# Mutating a minibinder against a TraR/DksA family regulator

The target is a transcriptional regulator of the TraR/DksA family, or possibly one domain of it.

Target sequence: MNDRKAELETLRADLKARLSRFEAHQHREGGALDKDFEEQATQTQNDEVVDSLETETRTELAQIERALERINNGVGDECETCGEAIDPRRLQVLPYTTLCVDCAED

Starting binder, 94 residues: SPYISEEEAIEFLKFIAKFAPIMASKLIALYMKMENNEKEIKDLFKILKKVYEEIKKLKKEEKSLIEIRIKIGKKLMKILSKHPELKEKFLKIQ

The two are predicted to dock like this:
């Protein structure tokens, strides 16, 4: 459990750093686009892909915060839906999960 | 060795999860739903190794996270097409 908590804290820091880079790109640090048409079209396409990755990163971060809260409350190894123990192999691969495999599929 | 251990498979999955967490989630779920089907398990472990090796190759080529995720998704689907029963089970996992 302590090893999992430390892993989640490291992952949280990594995702926050990744999110900060996405937010910097989203706000276009260095000013507004003063580019020709072709460069603006390219940035628009890139922004759509970055927005998708940002959404996924925010979702992962929220899962990490929930998992850490549950670990701190002593229920980190229990499925939050059915209460059954979460398989340790699943926790090794997905340390932020709060659901057993059956409930995650529902 | 022609056999991949569960410990190695888990390490491959942990590495895959750093780049494609949704894919890793579906693959660990697929593994956990395999009962004592040794053939499917051996096939899955070889698939995990191939995806792991593709990620390492793309990282050495300094591909972006987005490009890695797209390319390994295509690689996985291509490999799974050679294993139609595994492909069907994989696609049913949410």
């Amino acid at each position: 459990m302590n090893d999992r908590k430390a892993e989640l804290e490291t992952l949280r820091a990594d995702l926050k750093a990744r999110l900060s880079r996405f937010e910097a790109h989203q706000h276009r640090e260095g000013g507004a686009l003063d580019k020709d048409f072709e460069e603006q079209a390219t940035q628009t396409q890139n922004d759509e892909v970055v927005d998708s990755l940002e959404t996924e990163t925010r979702t992962e971060l929220a899962q990490i915060e929930r998992a850490l809260e549950r670990i701190n409350n002593g229920v980190g190894d229990e499925c939050e839906t059915c209460g059954e123990a979460i398989d340790p192999r699943r926790l090794q691969v997905l340390p932020y999960t709060t659901l057993c495999v059956d409930c995650a599929e529902d | 060795s022609p056999y991949i251990s569960e410990e190695e498979a888990i390490e491959f999955l942990k590495f895959i999860a750093k780049f494609a967490p949704i894919m890793a989630s579906k693959l660990i779920a697929l593994y956990m739903k395999m009962e004592n089907n040794e053939k499917e398990i051996k096939d899955l472990f070889k698939i995990l190794k191939k995806v792991y090796e593709e990620i390492k190759k793309l990282k050495k080529e300094e591909k972006s996270l987005i490009e890695i995720r797209i390319k390994i998704g295509k690689k996985l689907m291509k490999i799974l097409s050679k294993h139609p029963e595994l492909k069907e089970k994989f696609l049913k996992i949410q």

The site combines two target regions. In one, hydrophobic V93, L94 and V101 lie among charged D87, R89, R90 and E105. In the other, helical V49 and L53 accompany R18 and E56. The binder's first two helices meet the former, and its fourth helix meets the latter.

All structures and outcomes here are computed predictions, untested by experiment. Each trial mutates the reference, the best binder so far.

## Trial 1: K75→L

K75→L is predicted to weaken binding greatly. Neither side chain at this fourth-helix position holds a target contact. Elsewhere, binder I22 gains target E56 and binder Y31 loses target R89, suggesting an indirect effect.

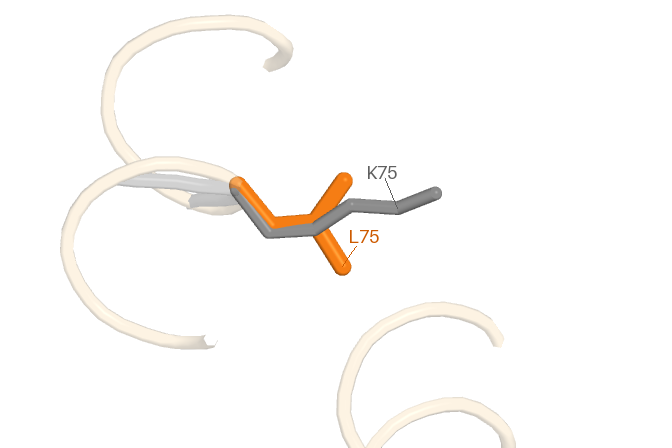
K75→L, with the old binder laid onto the new pose and no target residue near enough to draw; close-ups show old side chains gray, new ones orange and target residues blue. The close-ups each come from a single predicted structure, whose polar contacts are dashed; the discussion ignores those that don't recur across predictions.

## Trial 2: E6→L and Y31→V

With E6→L and Y31→V, predicted binding is much weaker, and the pose becomes uncertain. Both original residues engage target R89, E6 through a salt bridge and Y31 through packing. Removing the charge and the ring together plausibly leaves that arginine unsupported.

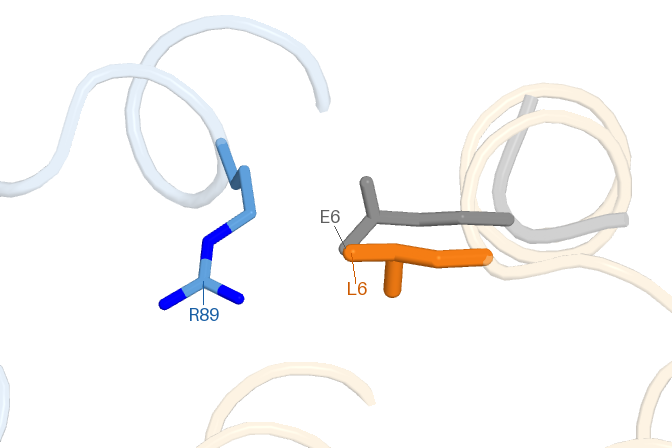
E6→L beside target R89.

## Trial 3: I28→K and R69→E

I28→K with R69→E underperforms badly in silico, yielding no reliable placement. Lysine brings charge where I28 covers hydrophobic target V93 and L94. Glutamate could relieve R69's repulsion with target R18, but replaces its salt bridge to target E56 with like charges. Either mutation could be responsible.

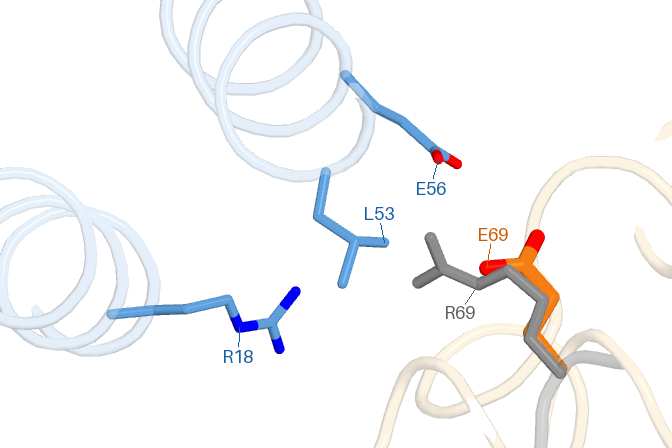
R69→E, laid onto the reference pose, with target R18, L53 and E56.

## Trial 4: E6→T and Q94→K

E6→T plus Q94→K is predicted to be highly damaging. Binder Q94, at the C-terminus, only grazes target E105, and the uncertain complex cannot show whether lysine pairs with it. Threonine cannot reproduce the salt bridge to target R89, a loss shared with trial 2.

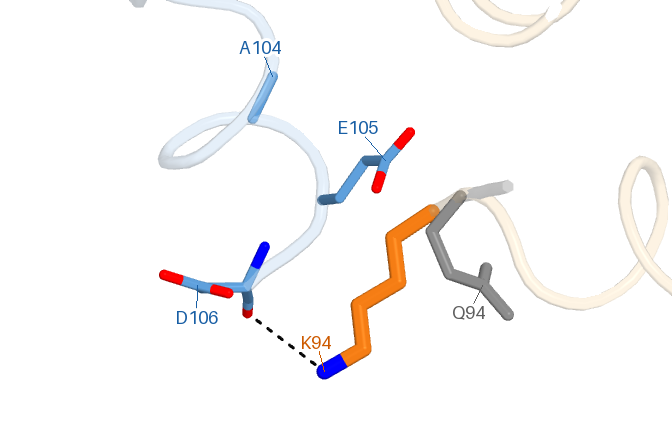
Q94→K near target A104, E105 and D106.

## Trial 5: M32→D and I93→N

Predicted binding is sharply reduced by M32→D and I93→N, with no dependable pose. M32 lies against target D87, R90 and V101, and binder I93 against target E105. Both replacements sacrifice nonpolar surface, and aspartate may also repel target D87.

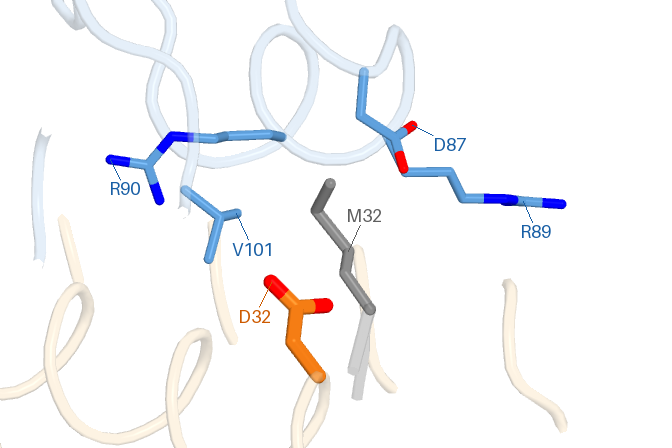
M32→D among target D87, R89, R90 and V101.

## Trial 6: K14→Y

K14→Y alone is predicted to weaken binding severely. The first-helix lysine rests along target Q92 and V93. A rigid ring may fit poorly where a flexible chain lies, although the variant's placement is too uncertain to confirm this.

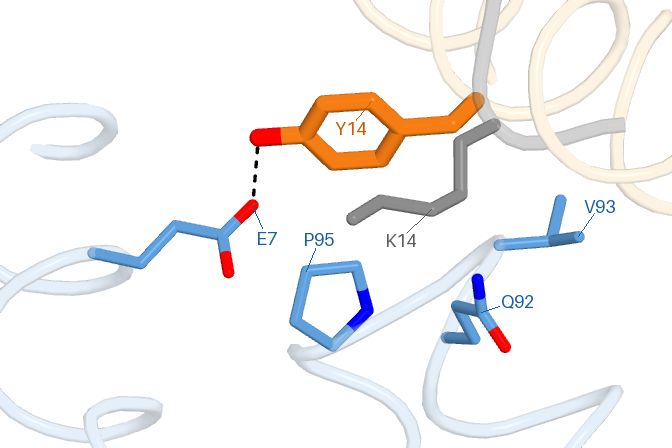
K14→Y with target E7, Q92, V93 and P95.

## Trial 7: A17→K and I28→L

A17→K with I28→L underperforms in silico. Where A17 brushes target V93, lysine reaches target L94 and Y96. L28 retains target V93 and L94 and adds R90. These extra contacts do not explain the decline.

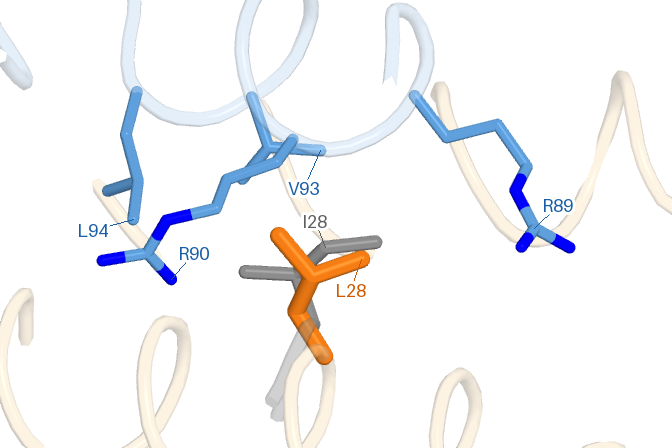
I28→L against target R89, R90, V93 and L94.

## Trial 8: I10→L and A24→L

Predicted binding is far weaker with I10→L and A24→L, and no clear pose emerges. I10 nestles against target R89, Q92 and V93, while A24 skims that same valine. Altered branching at one position or added bulk at the other may spoil the fit.

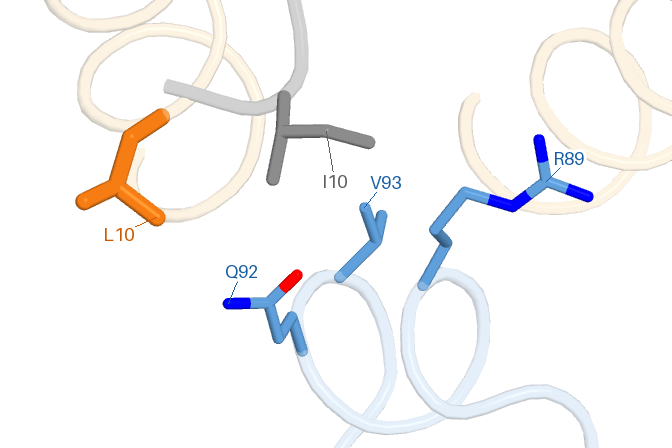
I10→L, laid onto the reference pose, with target R89, Q92 and V93.

## Trial 9: I10→F and K18→E

I10→F and K18→E are predicted to be very damaging together, leaving the orientation unresolved. Binder K18 has no persistent contact here. As in trial 8, isoleucine's fit against target R89, Q92 and V93 may be hard to replace, though neither trial isolates it.

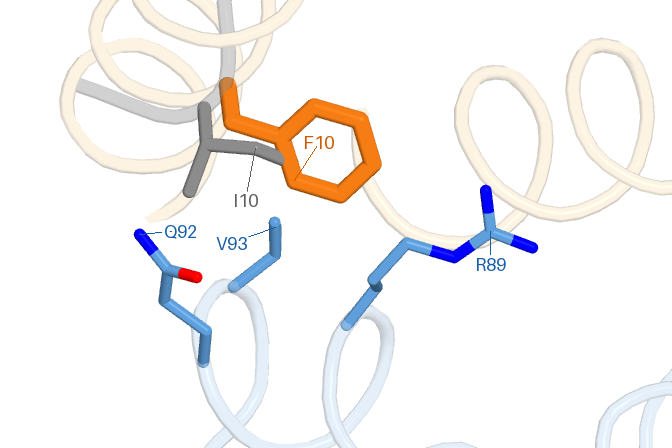
I10→F beside target R89, Q92 and V93.

## Trial 10: L65→Y and R69→L

The pairing of L65→Y and R69→L greatly underperforms in silico, without a trustworthy pose. Tyrosine adds bulk where L65 just reaches target R18. Leucine removes the salt bridge to target E56, as in trial 3, suggesting that this bridge outweighs R69's repulsion with target R18.

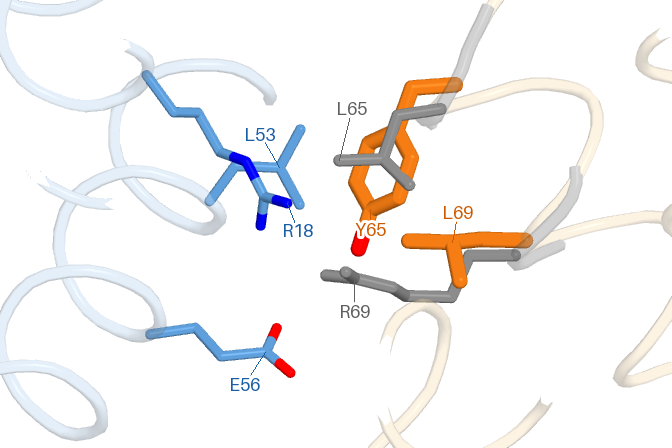
L65→Y and R69→L, laid onto the reference pose, with target R18, L53 and E56.

## Trial 11: S25→R and I93→L

S25→R with I93→L is predicted to strengthen binding. The partners stay the same: target L94 for second-helix position 25, and target E105 for position 93. Arginine's long aliphatic stem may cover the target leucine better than serine does, but the mutations' contributions cannot be separated. Both enter the new reference.

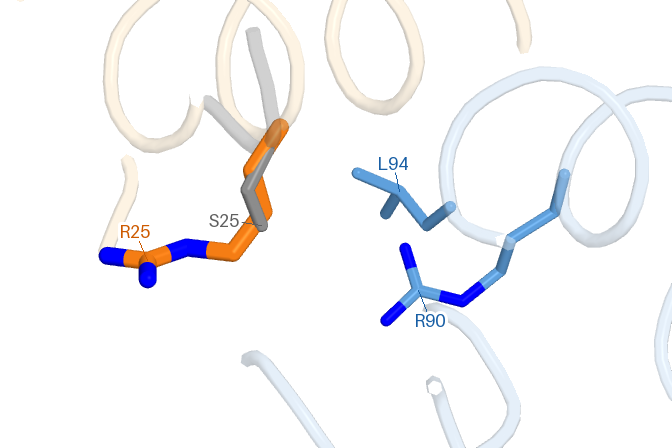
S25→R near target R90 and L94.

## Trial 12: A17→K and L93→I

A17→K combined with L93→I leaves predicted binding much reduced and the pose in doubt. Position 93, beside target E105, reverts to a residue that supported a pose earlier. Suspicion therefore leans toward K17, shared with trial 7, which may crowd the surface around target V93.

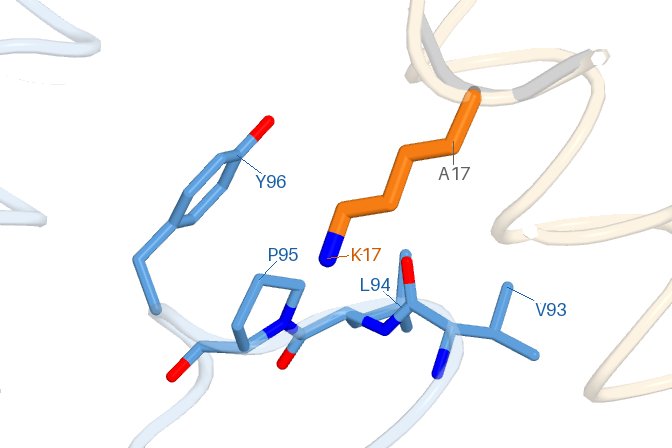
A17→K, laid onto the reference pose, with target V93, L94, P95 and Y96.

## Trial 13: L13→F and I28→Y

L13→F and I28→Y are predicted to weaken binding markedly. L13 touches target V93, and I28 now spans target R89, V93 and L94. Aromatic rings converging here may overfill the space, though no convincing complex is available to check.

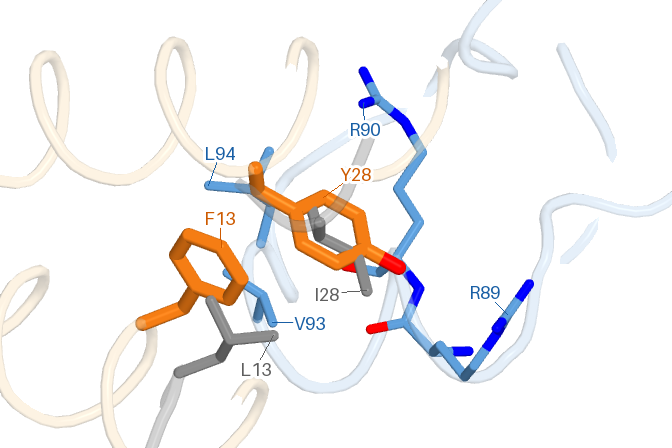
I28→Y and L13→F around target R89, R90, V93 and L94.

## Trial 14: K14→N and P21→Y

With K14→N and P21→Y, predicted binding is much weaker and the placement unreliable. Asparagine, like tyrosine earlier, lacks the long flexible chain that K14 lays on target Q92 and V93. Tyrosine may also be too large where P21 lightly meets target E56, E60, L94 and Y96.

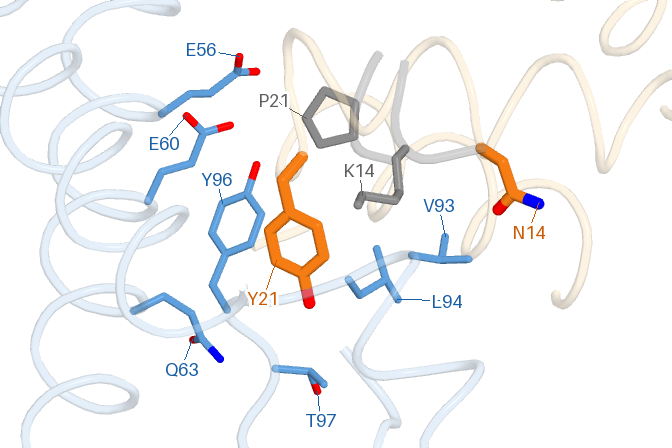
P21→Y and K14→N with target E56, E60, V93, L94, Y96 and neighbors.

## Trial 15: A24→V and L65→I

A24→V plus L65→I underperforms heavily in silico, with no settled pose. The original contacts are light: A24 with target V93, and L65 with target R18 and L53. Both replacements branch near the backbone, which suits helices less well and could disturb the fit.

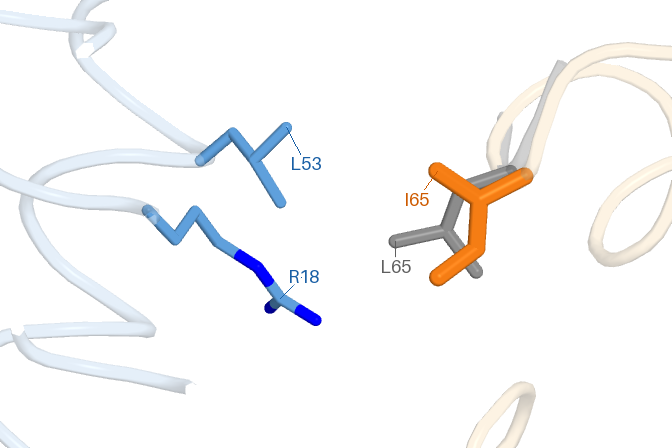
L65→I, laid onto the reference pose, with target R18 and L53.

## Trial 16: V51→F

V51→F is predicted to be strongly advantageous. Neither residue at this third-helix position keeps a target contact. Elsewhere, binder K18 gains a backbone hydrogen bond to target R18, binder P21 and I22 settle against target E60 and E56 respectively, and binder I28 releases target R89. The larger ring may adjust the binder's internal packing and so reposition its face. The I22 contact also appears in trial 1, so it is unlikely to explain the gain alone. This variant becomes the reference.

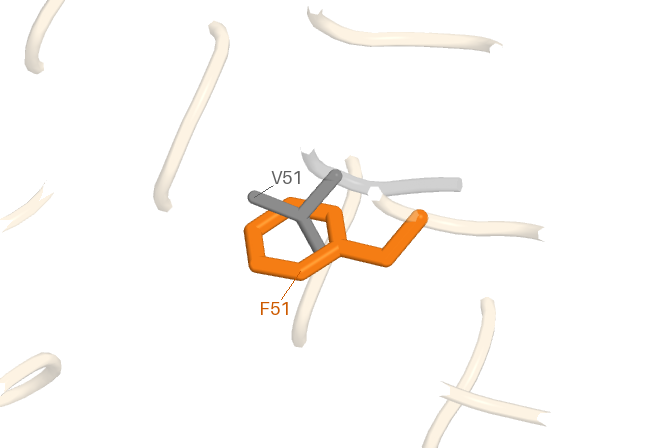
V51→F, with the old binder laid onto the new pose and no target residue near enough to draw.

## Trial 17: S64→H and I66→V

Predicted binding is greatly reduced by S64→H and I66→V. Loop position 64 stays clear of the target. I66 sits against target V49 and V50, whereas the shorter valine only skims target V49 and L53. Binder K18 and L65 lose target R18, and binder R69 loses target V49, suggesting that this whole side loosens.

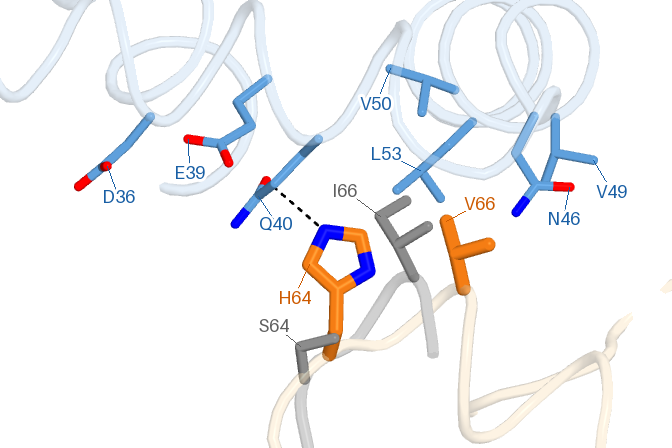
I66→V and S64→H with target N46, V49, V50, L53 and neighbors.

## The resulting design

The best design carries S25→R, V51→F and I93→L. Its modelled interface is confident, and its predicted binding is far stronger than the starting binder's.

Final sequence: SPYISEEEAIEFLKFIAKFAPIMARKLIALYMKMENNEKEIKDLFKILKKFYEEIKKLKKEEKSLIEIRIKIGKKLMKILSKHPELKEKFLKLQ

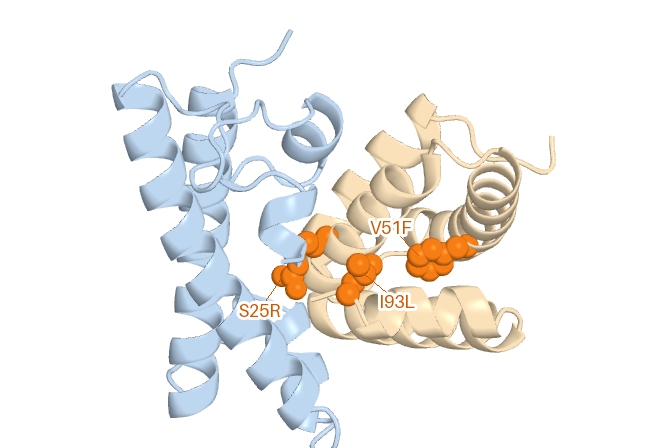
The final complex, target pale blue and binder pale orange, with side chains that differ from the start as orange spheres.

## What this target wants

Around target V93 and L94, the predictions favor aliphatic packing from binder I10, L13 and I28, long flexible chains at K14 and R25, and small residues at A17 and A24. Binder E6 and E35 supply negative charge to target R89, while Y31 adds a ring and a hydrogen bond. Binder M32 and L93 offer nonpolar surface to target V101 and E105 respectively.

Across target V49, V50 and L53, the predictions favor hydrophobic L65, I66 and I70 on the binder. Binder R69 forms a salt bridge with target E56 and a hydrogen bond with target S52. Away from the interface, binder F51 and K75 are preferred.

The predictions discourage removing the salt bridges, adding bulk near target V93, and shortening hydrophobic contacts or making them polar. Because most mutations come in pairs, the firmest single-position lessons concern binder K14, F51 and K75.